The target is a DUF1934 domain-containing protein from Streptococcus.

Target sequence: MKIKLENTITIDNQIDVITEEYEAEWVKKGDIHYFSYSNNEKEKVVIKYKENELVMSRFSSPTSVMRFRLKNYDNAKIATPMGLQNLVTKTNHLEMDVQHKKIFLHYDLLIEPETDNILASYQLLLNWFD

Starting nanobody, numbered sequentially along the chain: QVQLQESGGGLVQAGGSLRLSCTYSGQSFNILLMGWFRQAPGKERETVATIPSIGDRPQYADAVKGRFTISRDNAKDTVYLEMNSLKPEDTAVYYCASLSLRPSPRFTVNWGQGTQVTVSS

Modelled complex:
């Protein structure tokens, strides 16, 4: 099956839209959904969705992990060539529509929780299909 | 693309001071962090200090805390490293780097060419 990711990114009033499509696997274990695919850098990506929480793991060296809980601040550990960066997500919207096979995730990326110092804002639409 | 130019390296006696400068140009709107890194012969490149583009929360490696100060001057598109109480173990090539945000929250790093700092005993 396939997964399509449309990511709208806003940095300092500049907007960029990136669309990616991958061959993917979907597994449901109870009320937990797992999506997995290999990205263009040949890194495995696993998205775990349960209720009002999404965890995205990118198996870089070291592994990158971003956590998103609706209306919360969470940790984002992201591998970069400057080392592992400890950042923060603020999740403004998170919704799964299983009937229409969509996940909506809107979040801000910050350096510190509970500040107005937003590095970037993301609107991610994830759609899976055969 | 961001271009980085370091200056201010050289030879200094132990206990002395140096100030490194890094001027950046090109696309800077998506720079999240600037930093100084160093690589001694036979060792891996290591973080020395970083400073965010927003706010004023520098971070330092333990080995340089209290001796080094990172700062920035946004009007001059320049980041500085003030190095005090220098020790022979601070001898290395010092690199300026920028961390830029990319889509799918990935980051791109741009490196300067490096400037040699040599601390004699």
């Amino acid at each position: 099956m396939k997964i399509k990711l449309e990511n709208t990114i806003t940095i300092d009033n500049q907007i960029d839209v990136i669309t990616e499509e991958y061959e993917a696997e979907w597994v449901k274990k109870g009320d937990i959904h797992y999506f997995s695919y290999s990205n263009n850098e040949k890194e495995k990506v696993v998205i775990k969705y349960k209720e009002n929480e999404l965890v995205m793991s990118r198996f870089s060296s070291p592994t990158s992990v971003m956590r998103f809980r609706l209306k919360n601040y969470d940790n984002a550990k992201i591998a970069t060539p400057m080392g592992l960066q400890n950042l923060v997500t603020k999740t403004n919207h998170l919704e799964m529509d299983v009937q229409h096979k969509k996940i909506f995730l809107h979040y801000d990326l910050l350096i510190e929780p509970e500040t107005d110092n937003i590095l970037a804002s993301y609107q991610l639409l994830l759609n899976w299909f055969d | 693309q961001v271009q980085l130019q370091e200056s201010g390296g050289g030879l200094v006696q132990a206990g002395g001071s140096l100030r490194l400068s890094c001027t950046y140009s090109g696309q800077s709107f998506n720079i999240l962090l600037m930093g100084w890194f160093r690589q001694a012969p036979g060792k891996e490149r290591e973080t020395v200090a970083t400073i965010p583009s927003i706010g004023d929360r520098p971070q330092y490696a333990d080995a340089v805390k209290g001796r080094f100060t990172i700062s920035r001057d946004n009007a001059k598109d320049t980041v500085y490293l003030e190095m005090n109480s220098l020790k022979p173990e601070d001898t290395a090539v010092y690199y300026c780097a920028s961390l830029s945000l990319r889509p799918s929250p990935r980051f791109t790093v741009n490196w300067g060419q490096g400037t040699q700092v040599t601390v004699s005993s």

All structures here are computed, and every outcome is a prediction from the modelled interface, not a measurement.

## Step 1: Positions 52 and 104

The binder gets arginine in place of Pro52 in CDR2, and another in place of Ser104 in CDR3. The proline rests against the target's Ile111, while the serine hydrogen-bonds to its Glu20.

Predicted binding is improved, and both mutations enter the running best. Arg52 keeps the Ile111 contact and adds hydrogen bonds to the target's Gln85 and Asn86 backbone. Arg104 gives up Glu20 to lie against Ile18. Arginine's long stem and polar tip may suit this mixed surface, though the pair leaves the credit unassigned.

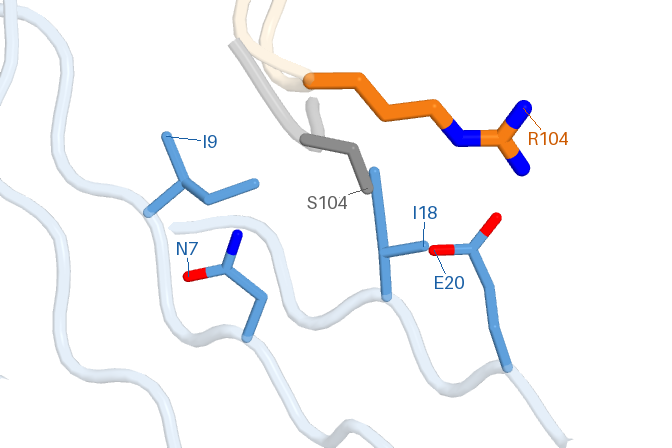
Arginine in place of Ser104 near Asn7, Ile9, Ile18 and Glu20, with the old side chain gray, the new one orange and target residues blue. Only one of the repeated predictions is pictured each time, with dashes for its possible hydrogen bonds; the text follows the consensus of the predictions, so the two can differ.

## Step 2: Positions 54 and 107

Next come histidine in place of Ile54 and methionine in place of Phe107. The isoleucine touches the target's Ile111 and Asn117, and the CDR3 phenylalanine covers its Ile78, Thr80 and Leu87.

Predicted affinity is lower than for the running best. His54 adds a hydrogen bond to Asn117 and reaches Leu119, while Met107 trades Leu87 for Gln85. Losing the flat ring may outweigh the new bond, but either mutation could be responsible.

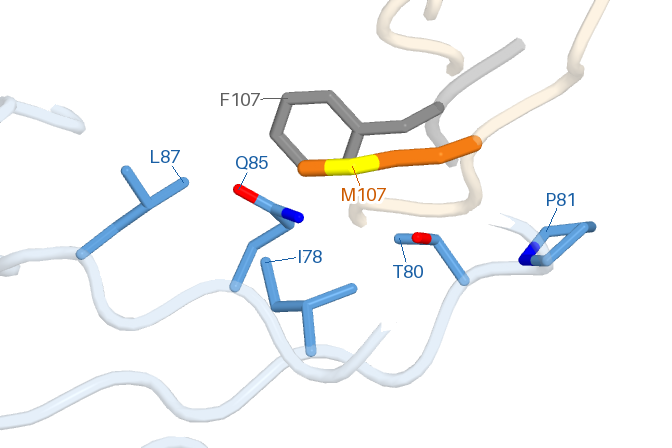
Methionine in place of Phe107, with the target's Ile78, Thr80, Gln85 and Leu87.

## Step 3: Positions 32 and 107

This step puts isoleucine in place of Leu32 and proline in place of Phe107. Leu32, in CDR1, meets the target's Gln85, Leu87 and Ile111, so it shares Leu87 with the phenylalanine.

The pair reduces predicted binding. Ile32 turns to the target's Leu119, and Pro107 retains only Ile78 and Thr80. Neither now covers Leu87, which plausibly weakens the hydrophobic center of the interface.

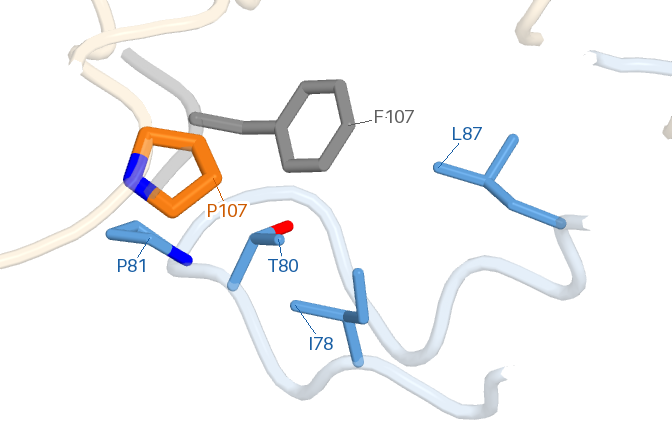
Proline in place of Phe107, with the target's Ile78, Thr80, Pro81 and Leu87.

## Step 4: Position 99

The only mutation is isoleucine in place of Leu99, a CDR3 residue nestled against the target's Thr80, Met82 and Gln85.

Predicted affinity comes out lower. Ile99 holds Thr80 and Met82 but misses Gln85, and the binder's Leu32 slips off Gln85 and Ile111. The two side chains are isomers, so shape is the likely issue: isoleucine branches closer to the backbone and fills the space differently.

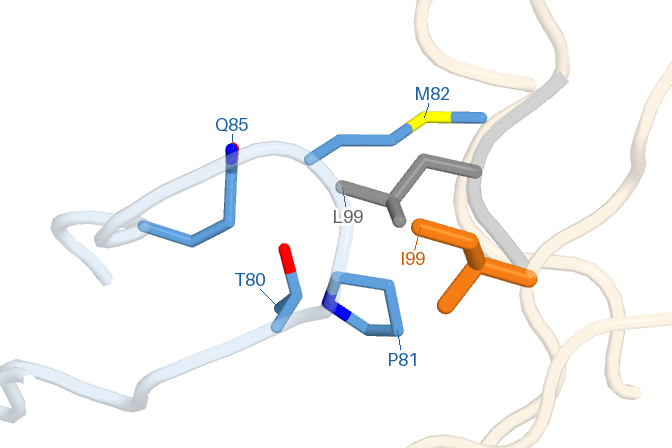
Isoleucine in place of Leu99, with the target's Thr80, Pro81, Met82 and Gln85.

## Step 5: Positions 32 and 99

Here the binder has lysine in place of Leu32 and asparagine in place of Leu99. Both leucines touch the target's Gln85, the first alongside Leu87 and Ile111, the second alongside Thr80 and Met82.

Predicted binding is reduced, and the nanobody shifts on the target. Lys32 ends up against Leu119, while Asn99 only grazes Thr80 and Met82. Polar groups are probably poor substitutes on this largely greasy surface, since they are costly to strip of water.

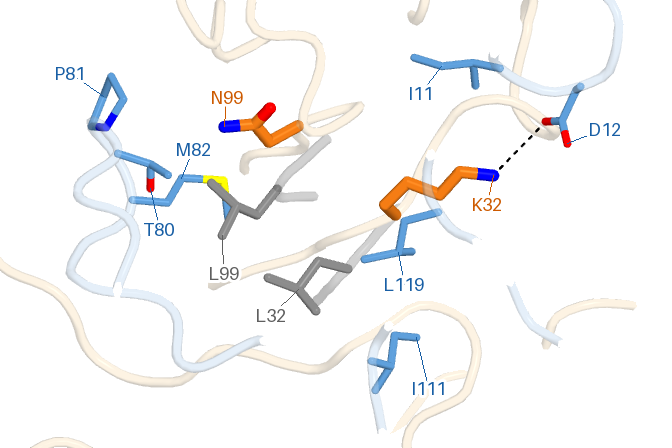
Lysine in place of Leu32 and asparagine in place of Leu99, with the target's Thr80, Met82, Ile111 and Leu119.

## Step 6: Positions 32 and 101

The mutations are histidine in place of Leu32 and aspartate in place of Leu101. Leu32 lies on the target's Gln85, Leu87 and Ile111, and Leu101, in CDR3, on its Leu109 and Leu119.

Predicted affinity is far lower. The binder cannot be placed reliably, so there are no new contacts to interpret. Burying a carboxylate between leucines would be expensive, although the histidine may contribute too.

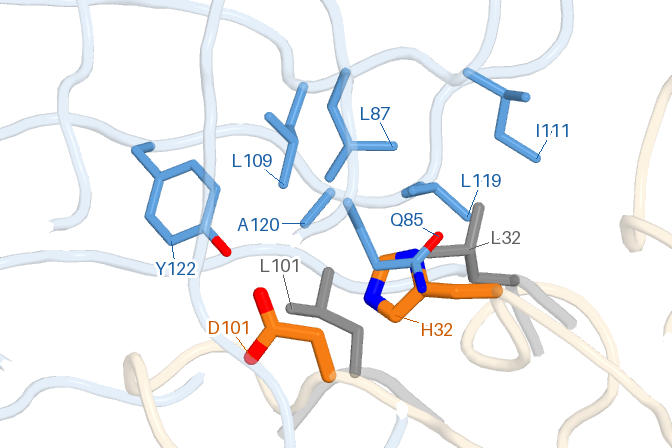
Histidine in place of Leu32 and aspartate in place of Leu101, overlaid on the earlier pose near the target's Leu87, Leu109, Ile111 and Leu119.

## Step 7: Positions 29 and 107

This variant carries arginine in place of Phe29 and alanine in place of Phe107. The CDR1 ring touches the target's Ile11 and Asp12, and the CDR3 ring its Ile78, Thr80 and Leu87.

The result is reduced predicted binding. Arg29 forms a salt bridge with Asp12 but leaves Ile11, and Ala107 reaches only Thr80. One charge pair probably cannot repay the hydrophobic contact surrendered by both rings.

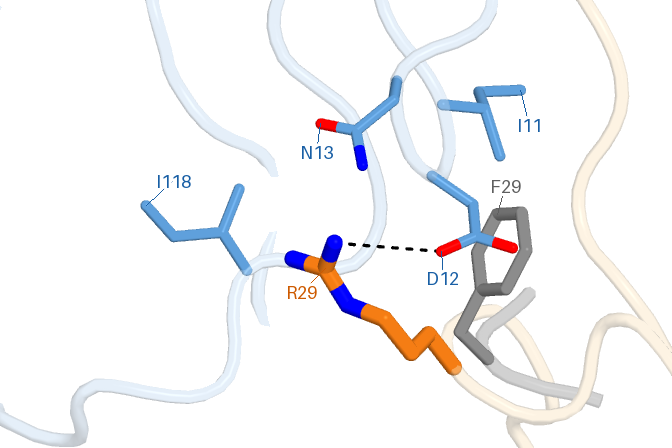
Arginine in place of Phe29, with the target's Ile11, Asp12, Asn13 and Ile118.

## Step 8: Positions 99 and 101

CDR3 receives phenylalanine in place of Leu99 and asparagine in place of Leu101. The first leucine contacts the target's Thr80, Met82 and Gln85, and the second its Leu109 and Leu119.

Predicted binding is sharply reduced, with no trustworthy model of the complex. The ring may crowd position 99. Still, this and step 6 both make position 101 polar, which suggests, without isolating it, a need for a hydrophobic residue there.

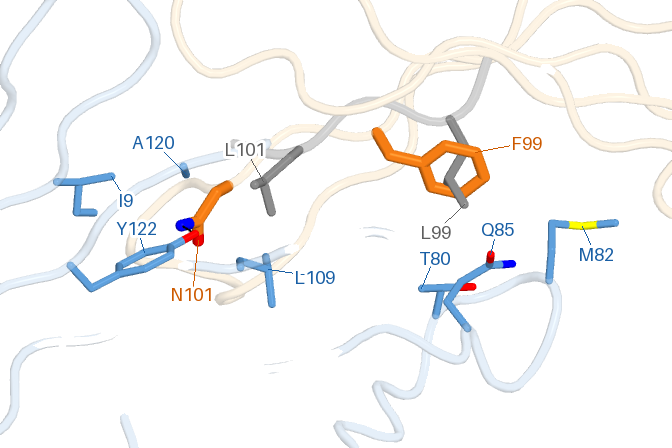
Phenylalanine in place of Leu99 and asparagine in place of Leu101, with the target's Thr80, Met82, Gln85, Leu109 and Tyr122.

## Step 9: Position 52

Now asparagine goes in place of Arg52, which hydrogen-bonds to the target's Gln85 and Asn86 backbone while leaning on Ile111.

This lowers predicted affinity. Asn52 makes neither bond and merely brushes Ile111, and the binder's Leu32 leaves its usual partners for Leu119. Asparagine can donate hydrogen bonds but seems too short to deliver them here. This single mutation supports a real role for Arg52.

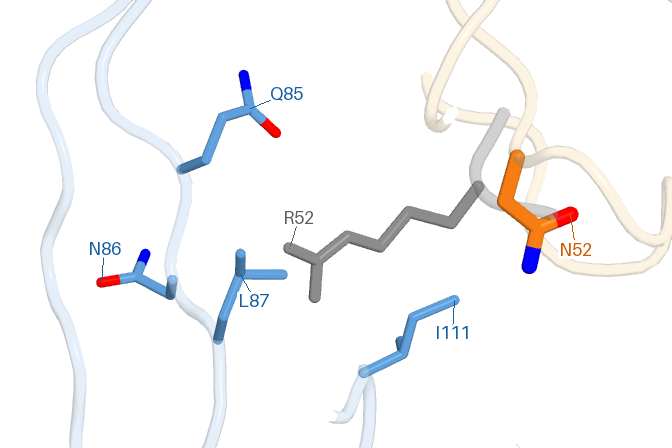
Asparagine in place of Arg52, with the target's Gln85, Asn86, Leu87 and Ile111.

## Step 10: Positions 33 and 98

The step pairs proline in place of Leu33 with valine in place of Ser98. The leucine sits against the target's Met82, which the serine only skims.

Predicted binding is reduced. Pro33 has just faint contact with Met82 and Gln85, and Val98 has no lasting partner. The binder's neighboring Leu32 also loses Gln85 and Leu87, so proline's constrained backbone may be reshaping CDR1.

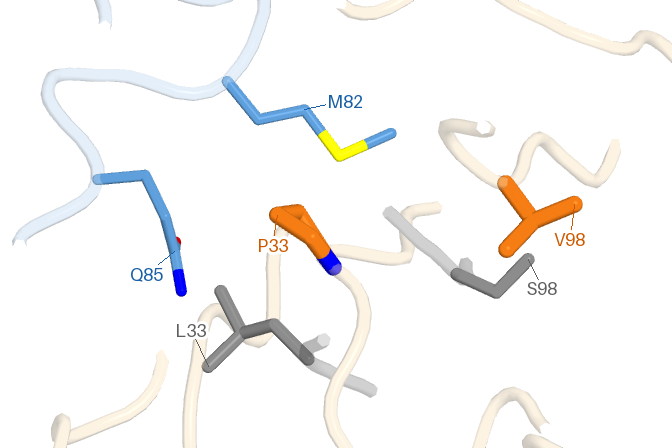
Proline in place of Leu33 and valine in place of Ser98, with the target's Met82 and Gln85.

## Step 11: Positions 32 and 107

Glutamate in place of Leu32 comes with tyrosine in place of Phe107. The old residues flank the target's Leu87, with Leu32 also touching Gln85 and Ile111, and Phe107 touching Ile78 and Thr80.

Predicted affinity falls a long way, and the binder's position becomes uncertain. A negative charge beside Leu87 and Ile111 is a plausible cause, as is a buried tyrosine hydroxyl. This step cannot separate the two.

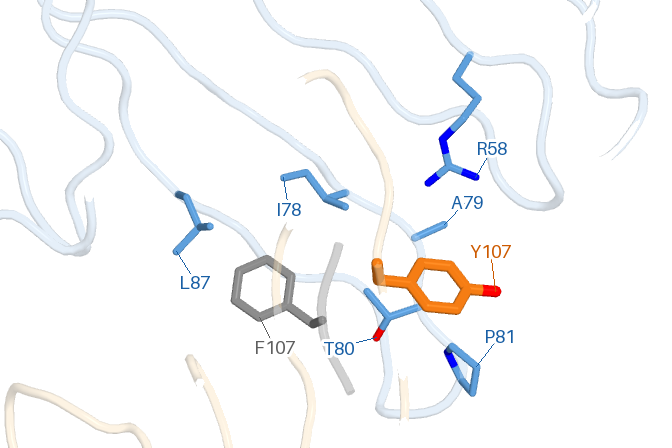
Tyrosine in place of Phe107, with the target's Arg58, Ile78, Thr80 and Leu87.

## Step 12: Position 99

This time it is aspartate in place of Leu99, the binder's contact with the target's Thr80, Met82 and Gln85.

Predicted affinity is lower. Asp99 stays against Thr80 and Met82, even hydrogen-bonding to the threonine, but loses Gln85. The binder's Arg52 also drops its bond to the Asn86 backbone. As with isoleucine, the substitute misses Gln85, suggesting that leucine's fit matters more than an added polar bond.

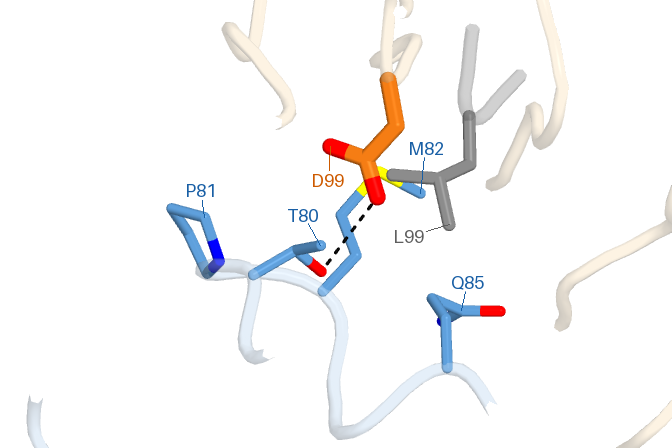
Aspartate in place of Leu99, with the target's Thr80, Pro81, Met82 and Gln85.

## Step 13: Position 107

The binder takes tryptophan in place of Phe107, whose ring spans the target's Ile78, Thr80 and Leu87.

Predicted binding is improved, making this the running best. Trp107 keeps those partners and extends to Pro81. The broader ring probably covers more of the hydrophobic patch, whereas methionine, proline and alanine each left Leu87. The gain comes even though the binder's Arg106 loses salt bridges to the target's Glu41 and Glu43, and its Leu101 loses Leu109.

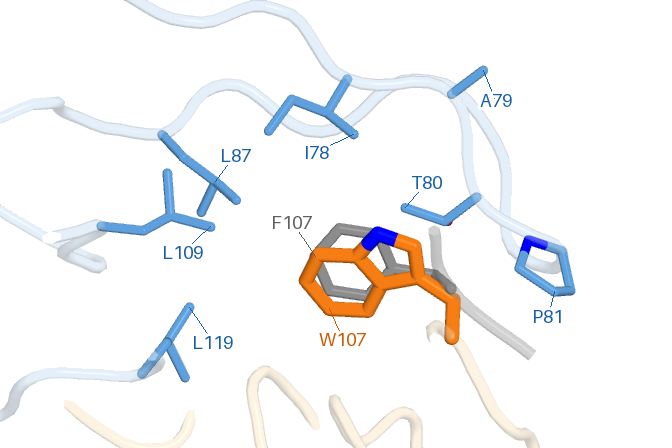
Tryptophan in place of Phe107, with the target's Ile78, Thr80, Pro81 and Leu87.

## Step 14: Positions 97 and 98

At the base of CDR3, aspartate goes in place of Ala97 and arginine in place of Ser98. Both small residues lie only loosely against the target's Met82.

Predicted binding is greatly reduced, and the nanobody docks differently. Neither new residue keeps a consistent target contact, so lost contacts explain little. Larger, charged side chains may disturb the footing of the loop.

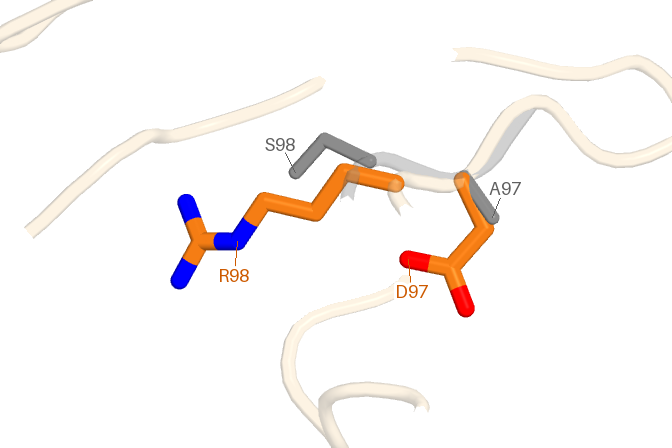
Aspartate in place of Ala97 and arginine in place of Ser98, with the old binder overlaid on the new pose and no target residue close enough to draw.

## Step 15: Positions 103 and 105

Further along CDR3 come arginine in place of Pro103 and glycine in place of Pro105. Pro103 touches the target's Ile11 and Asp16, while Pro105 has no regular partner.

Predicted affinity is higher, and both mutations join the running best. Arg103 hydrogen-bonds to the target's Gln14 and forms a salt bridge with Asp16, while Gly105 lightly touches Ile9, Ile11 and Tyr122. The backbone of the binder's Arg104 now bonds to Asp16 too. Charge pairing and a freer loop could both help it settle against this strand.

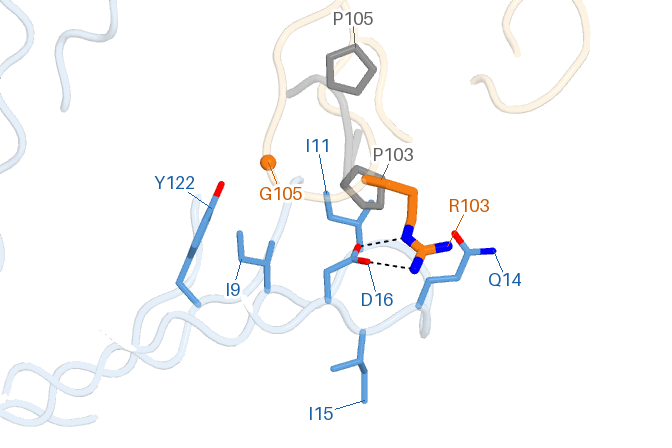
Arginine in place of Pro103 and glycine in place of Pro105, with the target's Ile11, Gln14, Asp16 and Tyr122.

## Step 16: Position 104

The mutation is glutamate in place of Arg104, which lies along the target's Asp16 and Ile18 and bonds to Asp16 through its backbone.

Predicted affinity is much lower. Glu104 turns up elsewhere, hydrogen-bonded to the target's Asn7 and touching Met56, and the binder's Arg103 loses its bond to Gln14. Repulsion from the acidic strand bearing Asp16 and Glu20 is a likely reason, since neutral serine could sit by Glu20.

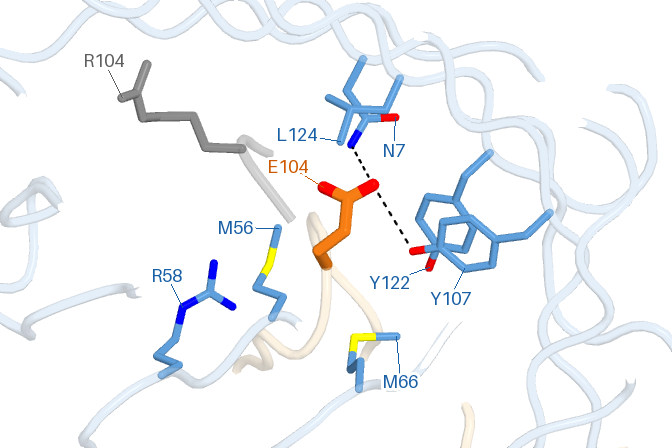
Glutamate in place of Arg104, with the old binder overlaid on the new pose near the target's Asn7, Met56, Arg58 and Tyr122.

## What this target wants

The best design overall comes from step 15, with Arg52, Arg103, Arg104, Gly105 and Trp107. Its modelled interface is confident, and its predicted affinity is far higher than the starting nanobody's.

Final sequence: QVQLQESGGGLVQAGGSLRLSCTYSGQSFNILLMGWFRQAPGKERETVATIRSIGDRPQYADAVKGRFTISRDNAKDTVYLEMNSLKPEDTAVYYCASLSLRRRGRWTVNWGQGTQVTVSS

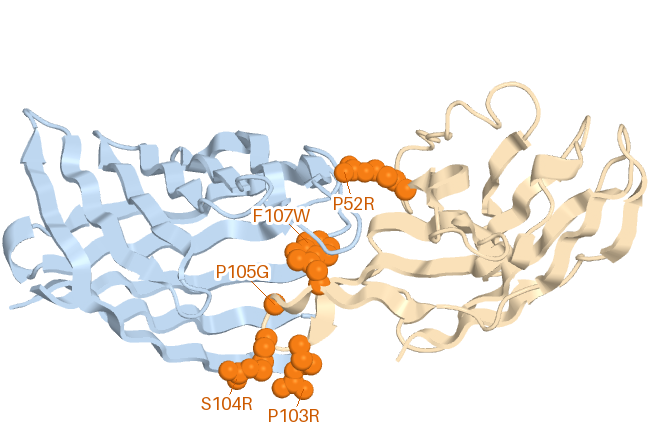
The final complex, with the target pale blue, the binder pale orange and side chains that differ from the start as orange spheres.

The predictions favor a hydrophobic center. At binder position 107, tryptophan's broad ring covers the target's Ile78, Thr80, Pro81 and Leu87. At 99, leucine fits Thr80, Met82 and Gln85 better than isoleucine or aspartate. The binder's Leu32, against Leu87 and Ile111, and Leu101, against Ile11 and Leu119, also look worth keeping, though they were only changed in pairs.

Around that center, the predictions favor long, positive side chains: Arg52 reaching the target's Asn86 and Ile111 backbone, and Arg103 and Arg104 along the strand carrying Asp16, with a flexible Gly105 beside them.

They argue against an acid at binder position 99 or 104 and, less directly, against polar residues at 32 and 101, smaller side chains at 107, and bulky charges at the base of CDR3. Here, a new hydrogen bond or salt bridge does not appear to make up for lost hydrophobic packing at the center.